A nanobody against a carrier domain-containing protein

A glutamate in a loop marks this otherwise mostly helical site on a carrier domain-containing protein from Alkalilimnicola ehrlichii. The binder is a 125-residue nanobody. All structures and binding effects described here are computed, not measured.

Target sequence: MYVAPRNPTEERIAALWQELLNVEKVGVYDNFFQVGGNSLIASRLLYRIHDVFEVELPLSQLFEATTVAAIAEMVEEQILREVDALSEHEAEALVD

Starting nanobody: QVQLVESGGGSVQAGGSLRLSCAASGRTIDGMTMAWFRQAPGKERENVAVIAVLVGRAYYAESVKGRFTISRDNAKNTVYLQMNSLKPEDTAVYYCAASTSVIGGGYRRSGFDYWGQGTQVTVSS

Predicted structure:
Amino acid sequence: MYVAPRNPTEERIAALWQELLNVEKVGVYDNFFQVGGNSLIASRLLYRIHDVFEVELPLSQLFEATTVAAIAEMVEEQILREVDALSEHEAEALVD
Amino acid sequence: QVQLVESGGGSVQAGGSLRLSCAASGRTIDGMTMAWFRQAPGKERENVAVIAVLVGRAYYAESVKGRFTISRDNAKNTVYLQMNSLKPEDTAVYYCAASTSVIGGGYRRSGFDYWGQGTQVTVSS
Repeated sequence: MYVAPRNPTEERIAALWQELLNVEKVGVYDNFFQVGGNSLIASRLLYRIHDVFEVELPLSQLFEATTVAAIAEMVEEQILREVDALSEHEAEALVD
Repeated sequence: QVQLVESGGGSVQAGGSLRLSCAASGRTIDGMTMAWFRQAPGKERENVAVIAVLVGRAYYAESVKGRFTISRDNAKNTVYLQMNSLKPEDTAVYYCAASTSVIGGGYRRSGFDYWGQGTQVTVSS
């Protein structure tokens, strides 16, 4: 069943899939490897994810998280970790 | 190029509320980290609030926690600062700032490349 992207992260990832797989429409629960993905395209996807979101996901995680929804969750969790790490470091600067 | 335009400043009595808006153009805000800074006369510009827009995670200066809320509206490409329980010490020029990094420029002014012109907030006793 088609489920459209529900947030900006899913929208951006779905757009990357559409471009890389040359498909018109990507549901957030579509399986990457069942809609034409392979290991070469997966490597390109991870590069584009790093370019767009500034996060690095290992290829092994893509084999476990094969949908737009799952990848978006991992990307956002990584962004949250990095943002939280920056804010903890910067908290002392705000005391001044 | 990113342009930021603040609005919503004004005068209010202590205990009152104001909502500041920062309309962005040139780039969608969900790819940016955005912040509010303020500068009172004779003081250095200081961070008030930061939001990593994509994930919606916000951080606040201790002096405004519980009173101010930073939020986003992706459809309007705009970030807001809701200021409640205003105090005379909140009087300042408030600036919107942006970094084109999703993970951000942190709390420091040097981490932000784009700035608005500022909007005056005056809180009278």

Numbering is sequential along each chain, with no antibody scheme. The loop glutamate is target E54, which the nanobody's CDR3 meets at the outset. CDR1 lies against target P8 and R12, while CDR2 and CDR3 follow the helical stretch from E76 to L94. Each design mutates the best design so far, initially the starting nanobody, and is compared with it.

The first design, Y107→S, replaces a CDR3 tyrosine that packs on target S87, E90 and L94. Predicted binding gets much worse, and the mutation is dropped. No reliable pose emerges; serine is probably too small to cover the helix as the ring does.

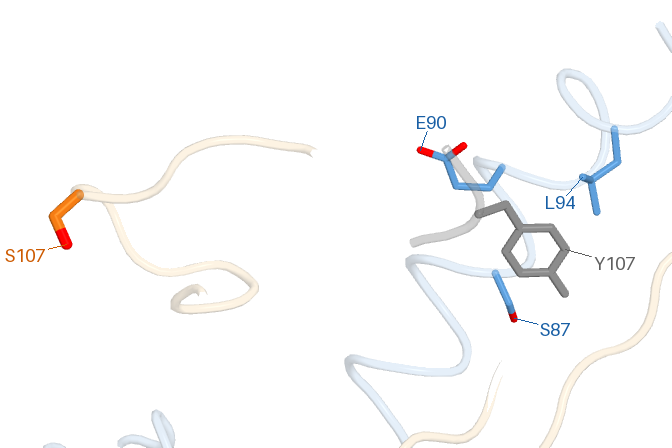
Y107→S laid onto the earlier pose beside target S87, E90 and L94, with the old side chain gray, the new one orange and target residues blue. These views use one predicted model apiece and draw its polar contacts as dashes; the text follows the consensus of the predictions, so the two can differ.

S101→A alters a CDR3 serine hydrogen-bonded to target E54. Predicted affinity falls steeply, and serine stays. The binder's placement becomes uncertain. Alanine lacks the hydroxyl, which may matter for that bond or for the loop's shape.

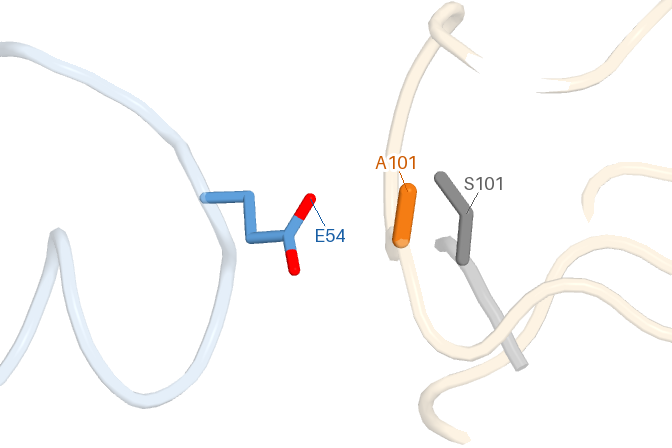
S101→A beside target E54.

G31→N adds a side chain in CDR1, where glycine only grazes target R12. Modelled binding is reduced, and glycine is kept. There is no dependable pose to inspect, but a polar amide may be a poor match for nearby target V52 and F53.

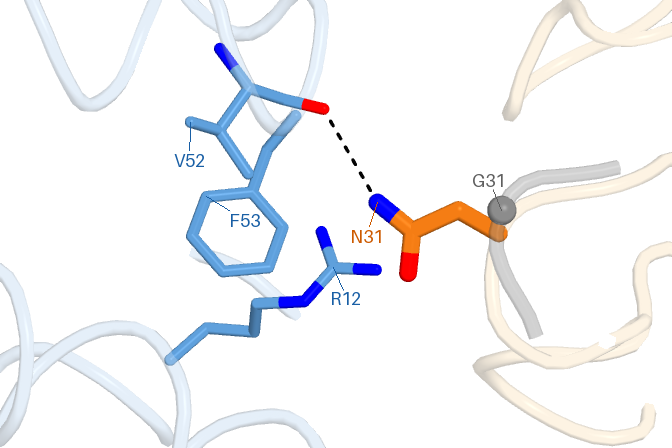
G31→N near target R12, V52 and F53.

L54→N/V102→I changes a CDR2 leucine resting on target P8 and F53, and a CDR3 valine that packs on target I79 and hydrogen-bonds through its backbone to target E54. The pair strongly destabilizes the predicted complex and is discarded. No convincing pose remains. Asparagine may suit the nonpolar patch badly, or isoleucine may crowd its neighbors; the effects cannot be separated.

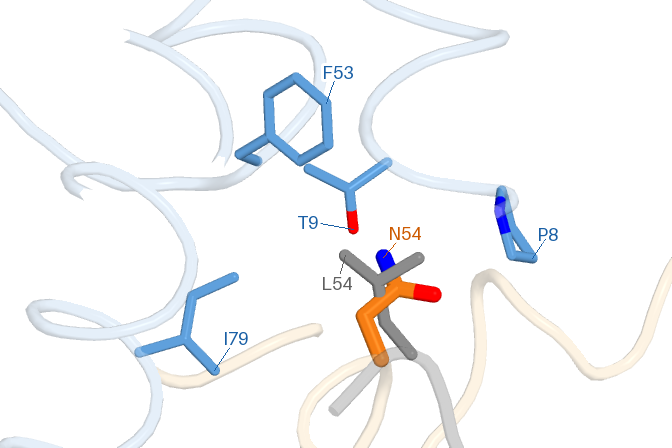
L54→N laid onto the earlier pose near target P8, T9, F53 and I79.

When it comes to V102→A, which trims that same valine beside target I79 and E54, predicted binding gets much worse. Valine stays. The model finds no clear pose. Alanine can still make backbone hydrogen bonds, so lost nonpolar packing or a changed loop shape is the likelier cause.

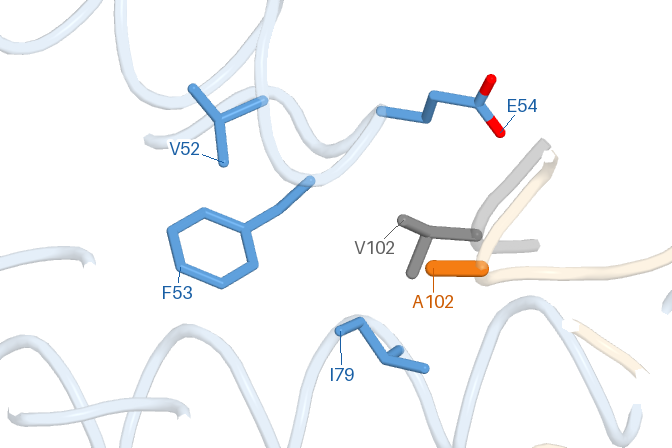
V102→A near target V52, F53, E54 and I79.

D30→N/S101→H alters a CDR1 aspartate that packs on target P8 and forms a salt bridge with R12, along with the serine bonded to target E54. Computed affinity falls sharply, and neither mutation is kept. The pose is unresolved. Both the lost charge and the bulkier histidine could contribute.

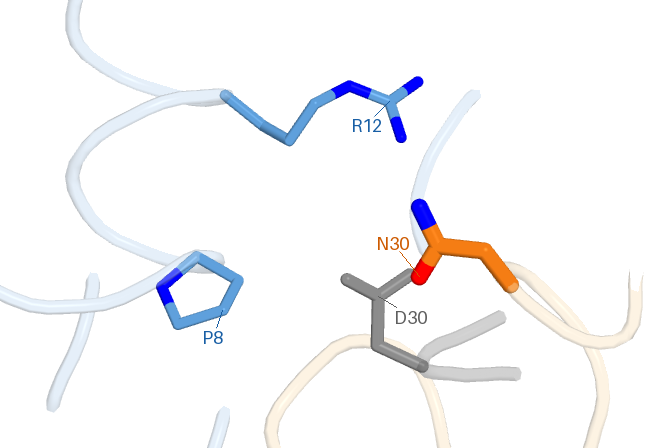
D30→N beside target P8 and R12.

S101→Y/V102→P replaces both CDR3 residues that hydrogen-bond to target E54, the valine also touching I79. Predicted binding is greatly reduced, and the pair is set aside. No trustworthy pose results. Proline has no backbone NH to donate and tyrosine needs far more room than serine, so either could disturb the fit.

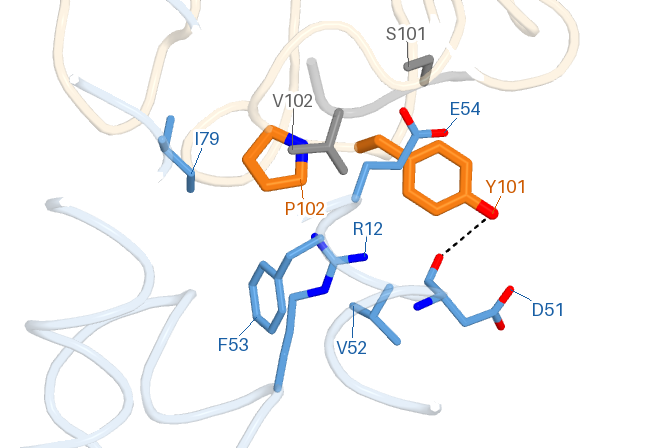
S101→Y/V102→P near target R12, D51, V52, F53, E54 and I79.

D30→N alone tests the aspartate that meets target P8 and R12. It destabilizes the modelled complex, and aspartate is retained. Asparagine still packs on P8 but loses the salt bridge. Since the side chains are similar in shape, the negative charge appears to be what counts. The setback is smaller than with D30→N/S101→H, suggesting that histidine added its own cost.

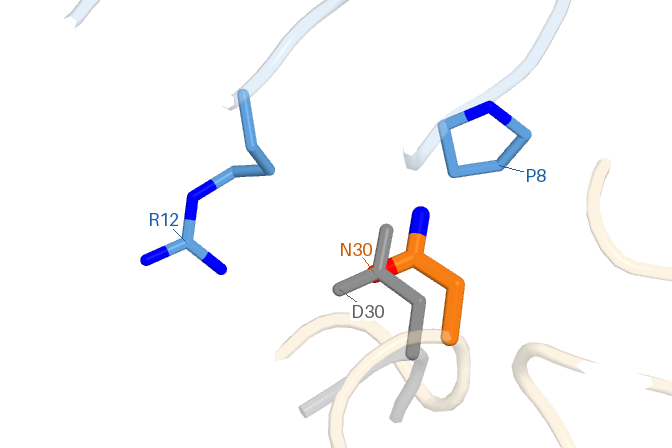
D30→N on its own beside target P8 and R12.

I103→S/R108→K changes a CDR3 isoleucine packed on target E54, E82 and V83, and an arginine salt-bridged to target E90. Predicted binding gets much worse, so both are dropped. The binder has no well-defined placement. Lysine preserves the charge whereas serine gives up most of the packing surface, making I103→S the likelier, though unproven, cause.

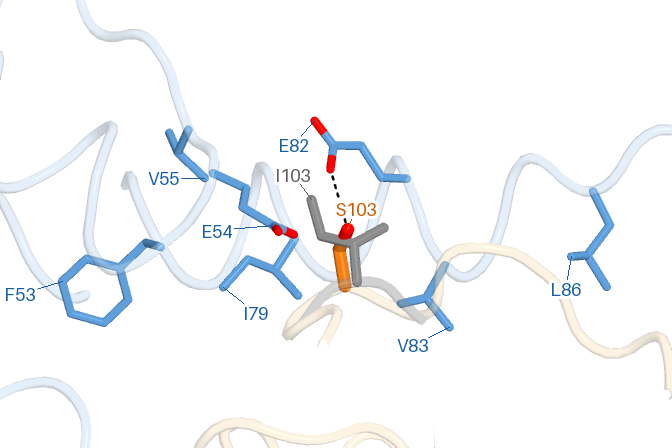
I103→S near target F53, E54, V55, I79, E82, V83 and L86.

With R108→N, the arginine paired with target E90 becomes a short, neutral amide. Predicted affinity rises, and this becomes the best design so far. N108 only brushes E90, but binder Y107 gains a backbone hydrogen bond to E90 and packing on target L86, while losing L94. The salt bridge is thus dispensable in the model, and the shorter side chain may let CDR3 settle differently on the helix.

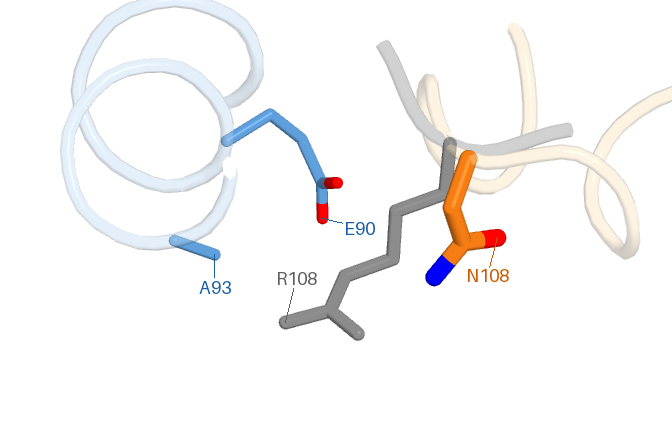
R108→N near target E90 and A93.

On this N108 background, L54→T/Y59→V shrinks two CDR2 residues: the leucine on target P8 and F53, and a tyrosine now packed on target S87. Modelled binding is greatly reduced, and neither is carried forward. No reliable pose is found. Both replacements are short and branched near the backbone, and either may fail to reach its partners.

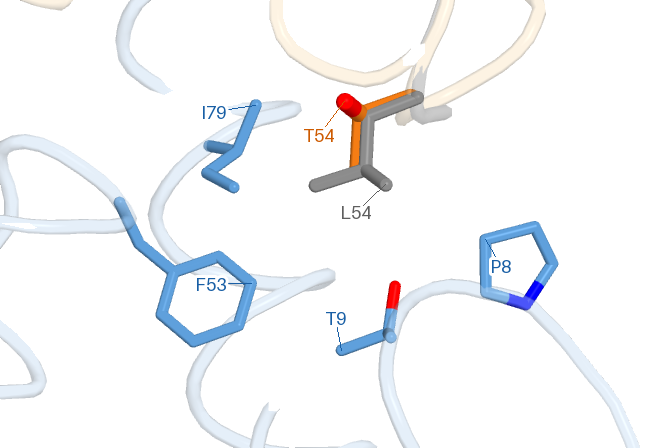
L54→T laid onto the earlier pose near target P8, T9, F53 and I79.

G106→M places a long side chain in CDR3, where glycine lightly touches target L86 and E90. It destabilizes the predicted complex and is not adopted. Methionine merely skims target V83 and E90. Binder Y59 gains packing on V83, but A52 loses it, V102 leaves target I79, and I103 loses a backbone hydrogen bond to target E54. The added bulk seems to shift the binder without earning much contact itself.

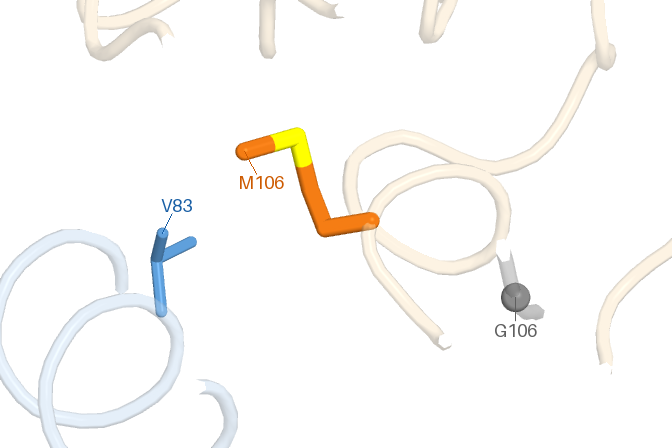
G106→M near target V83, with the old binder laid onto the new pose.

R57→F/Y107→G replaces a CDR2 arginine that packs on target L80 and V83 and forms a salt bridge with D84, plus the tyrosine lying along target L86, S87 and E90. Predicted binding gets much worse, and both are rejected. The pose is again uncertain. Removing the ring echoes Y107→S, so the cost of losing the arginine cannot be judged separately.

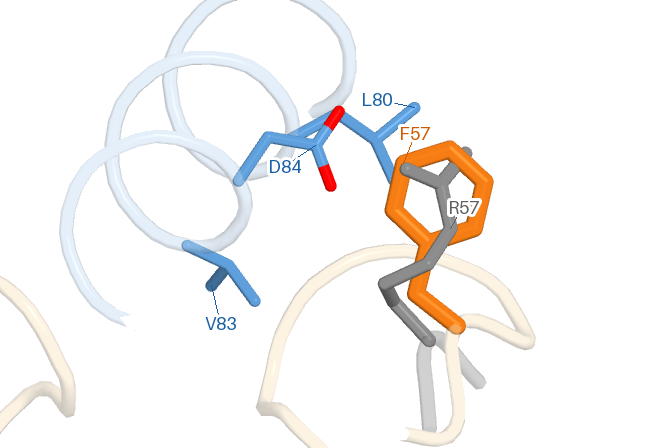
R57→F laid onto the earlier pose near target L80, V83 and D84.

G31→L/G106→M fills two glycine positions, one grazing target R12 and the other L86 and E90. Computed affinity rises, and the pair joins N108 in the best design so far. L31 packs on target R12 and F53, while M106 only skims V83. Binder V102 gains packing on target F53 and E54, and N74 on P8. Binder A52 loses target V83, L54 loses P8, and I103 loses its backbone bond to E54. Because G106→M alone was unfavorable, the gain points to leucine, at least in this pairing. Unlike the asparagine tried there, it offers a nonpolar surface to the phenyl ring and the arginine's stem.

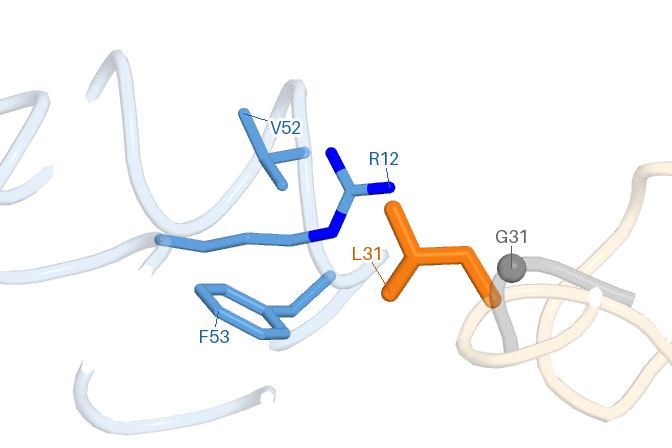
G31→L near target R12, V52 and F53.

L54→I/V55→D alters the CDR2 leucine on target F53 and the neighboring valine on target E76, I79 and L80. Predicted binding is greatly reduced, and the pair is discarded. No credible pose emerges. Aspartate would put a negative charge against nonpolar residues and a glutamate, a plausible cause, although isoleucine's different branching may also matter.

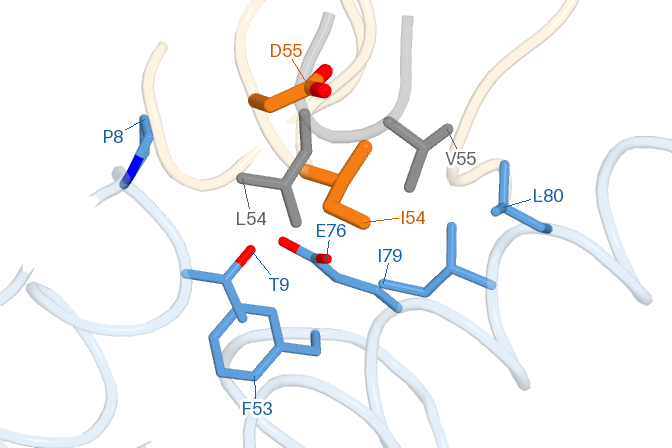
L54→I/V55→D near target P8, T9, F53, E76, I79 and L80.

R109→A/F112→Y changes a CDR3 arginine that just reaches target E90 and a phenylalanine with no consistent target contact. The pair stabilizes the predicted complex and is kept. Neither new residue steadily touches the target. Elsewhere, binder L54 regains target P8, Y59 hydrogen-bonds to the backbone of D84, and I103 packs on I79. Binder N74 loses P8, Y107 loses L86, and S101 loses its bond to E54. The effect is presumably indirect; the contacts do not explain it or show which mutation is responsible.

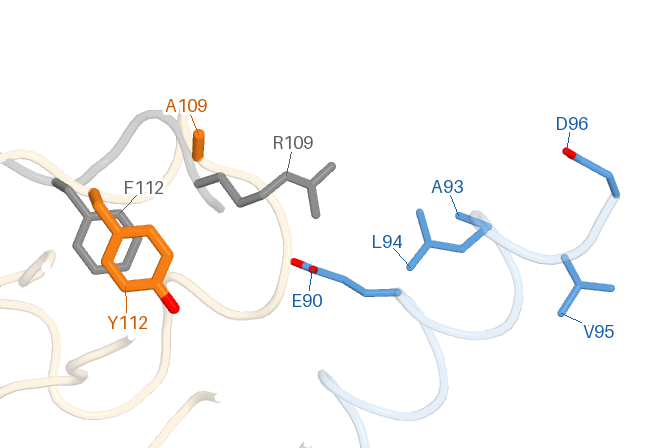
R109→A/F112→Y near target E90, A93, L94, V95 and D96.

The best design overall carries G31→L/G106→M/R108→N/R109→A/F112→Y. Its predicted binding is far better than that of the start, and its interface is modelled with confidence.

Final nanobody: QVQLVESGGGSVQAGGSLRLSCAASGRTIDLMTMAWFRQAPGKERENVAVIAVLVGRAYYAESVKGRFTISRDNAKNTVYLQMNSLKPEDTAVYYCAASTSVIGGMYNASGYDYWGQGTQVTVSS

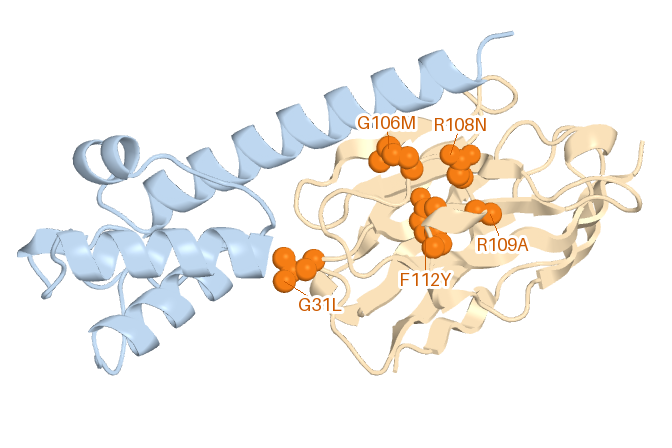
The whole final complex, with the target pale blue, the binder pale orange and side chains that differ from the start as orange spheres.

The predictions favor a binder that covers the target's nonpolar patch with aliphatic side chains. In the final model, binder L31 and L54 meet target F53, binder V55 lies on I79 and L80, and V102 and I103 pack on I79 while their backbones hydrogen-bond to target E54. At the edges, an acid at binder position 30 suits target R12, which T28 also hydrogen-bonds, and binder R57 and Y59 engage target D84. A large ring at binder position 107 covers target S87, E90 and L94, with M106 packed alongside, although methionine was favorable only together with L31. Support for binder positions 54, 55, 57, 59 and 103 comes only from contacts and paired mutations.

The predictions argue against shrinking binder V102 or Y107, neutralizing D30, or placing polar side chains on the nonpolar patch. They also favor keeping S101, even though its hydrogen bond is absent from the final model. Target E90 does not appear to need a positive partner, as the best design has short, neutral residues at binder positions 108 and 109.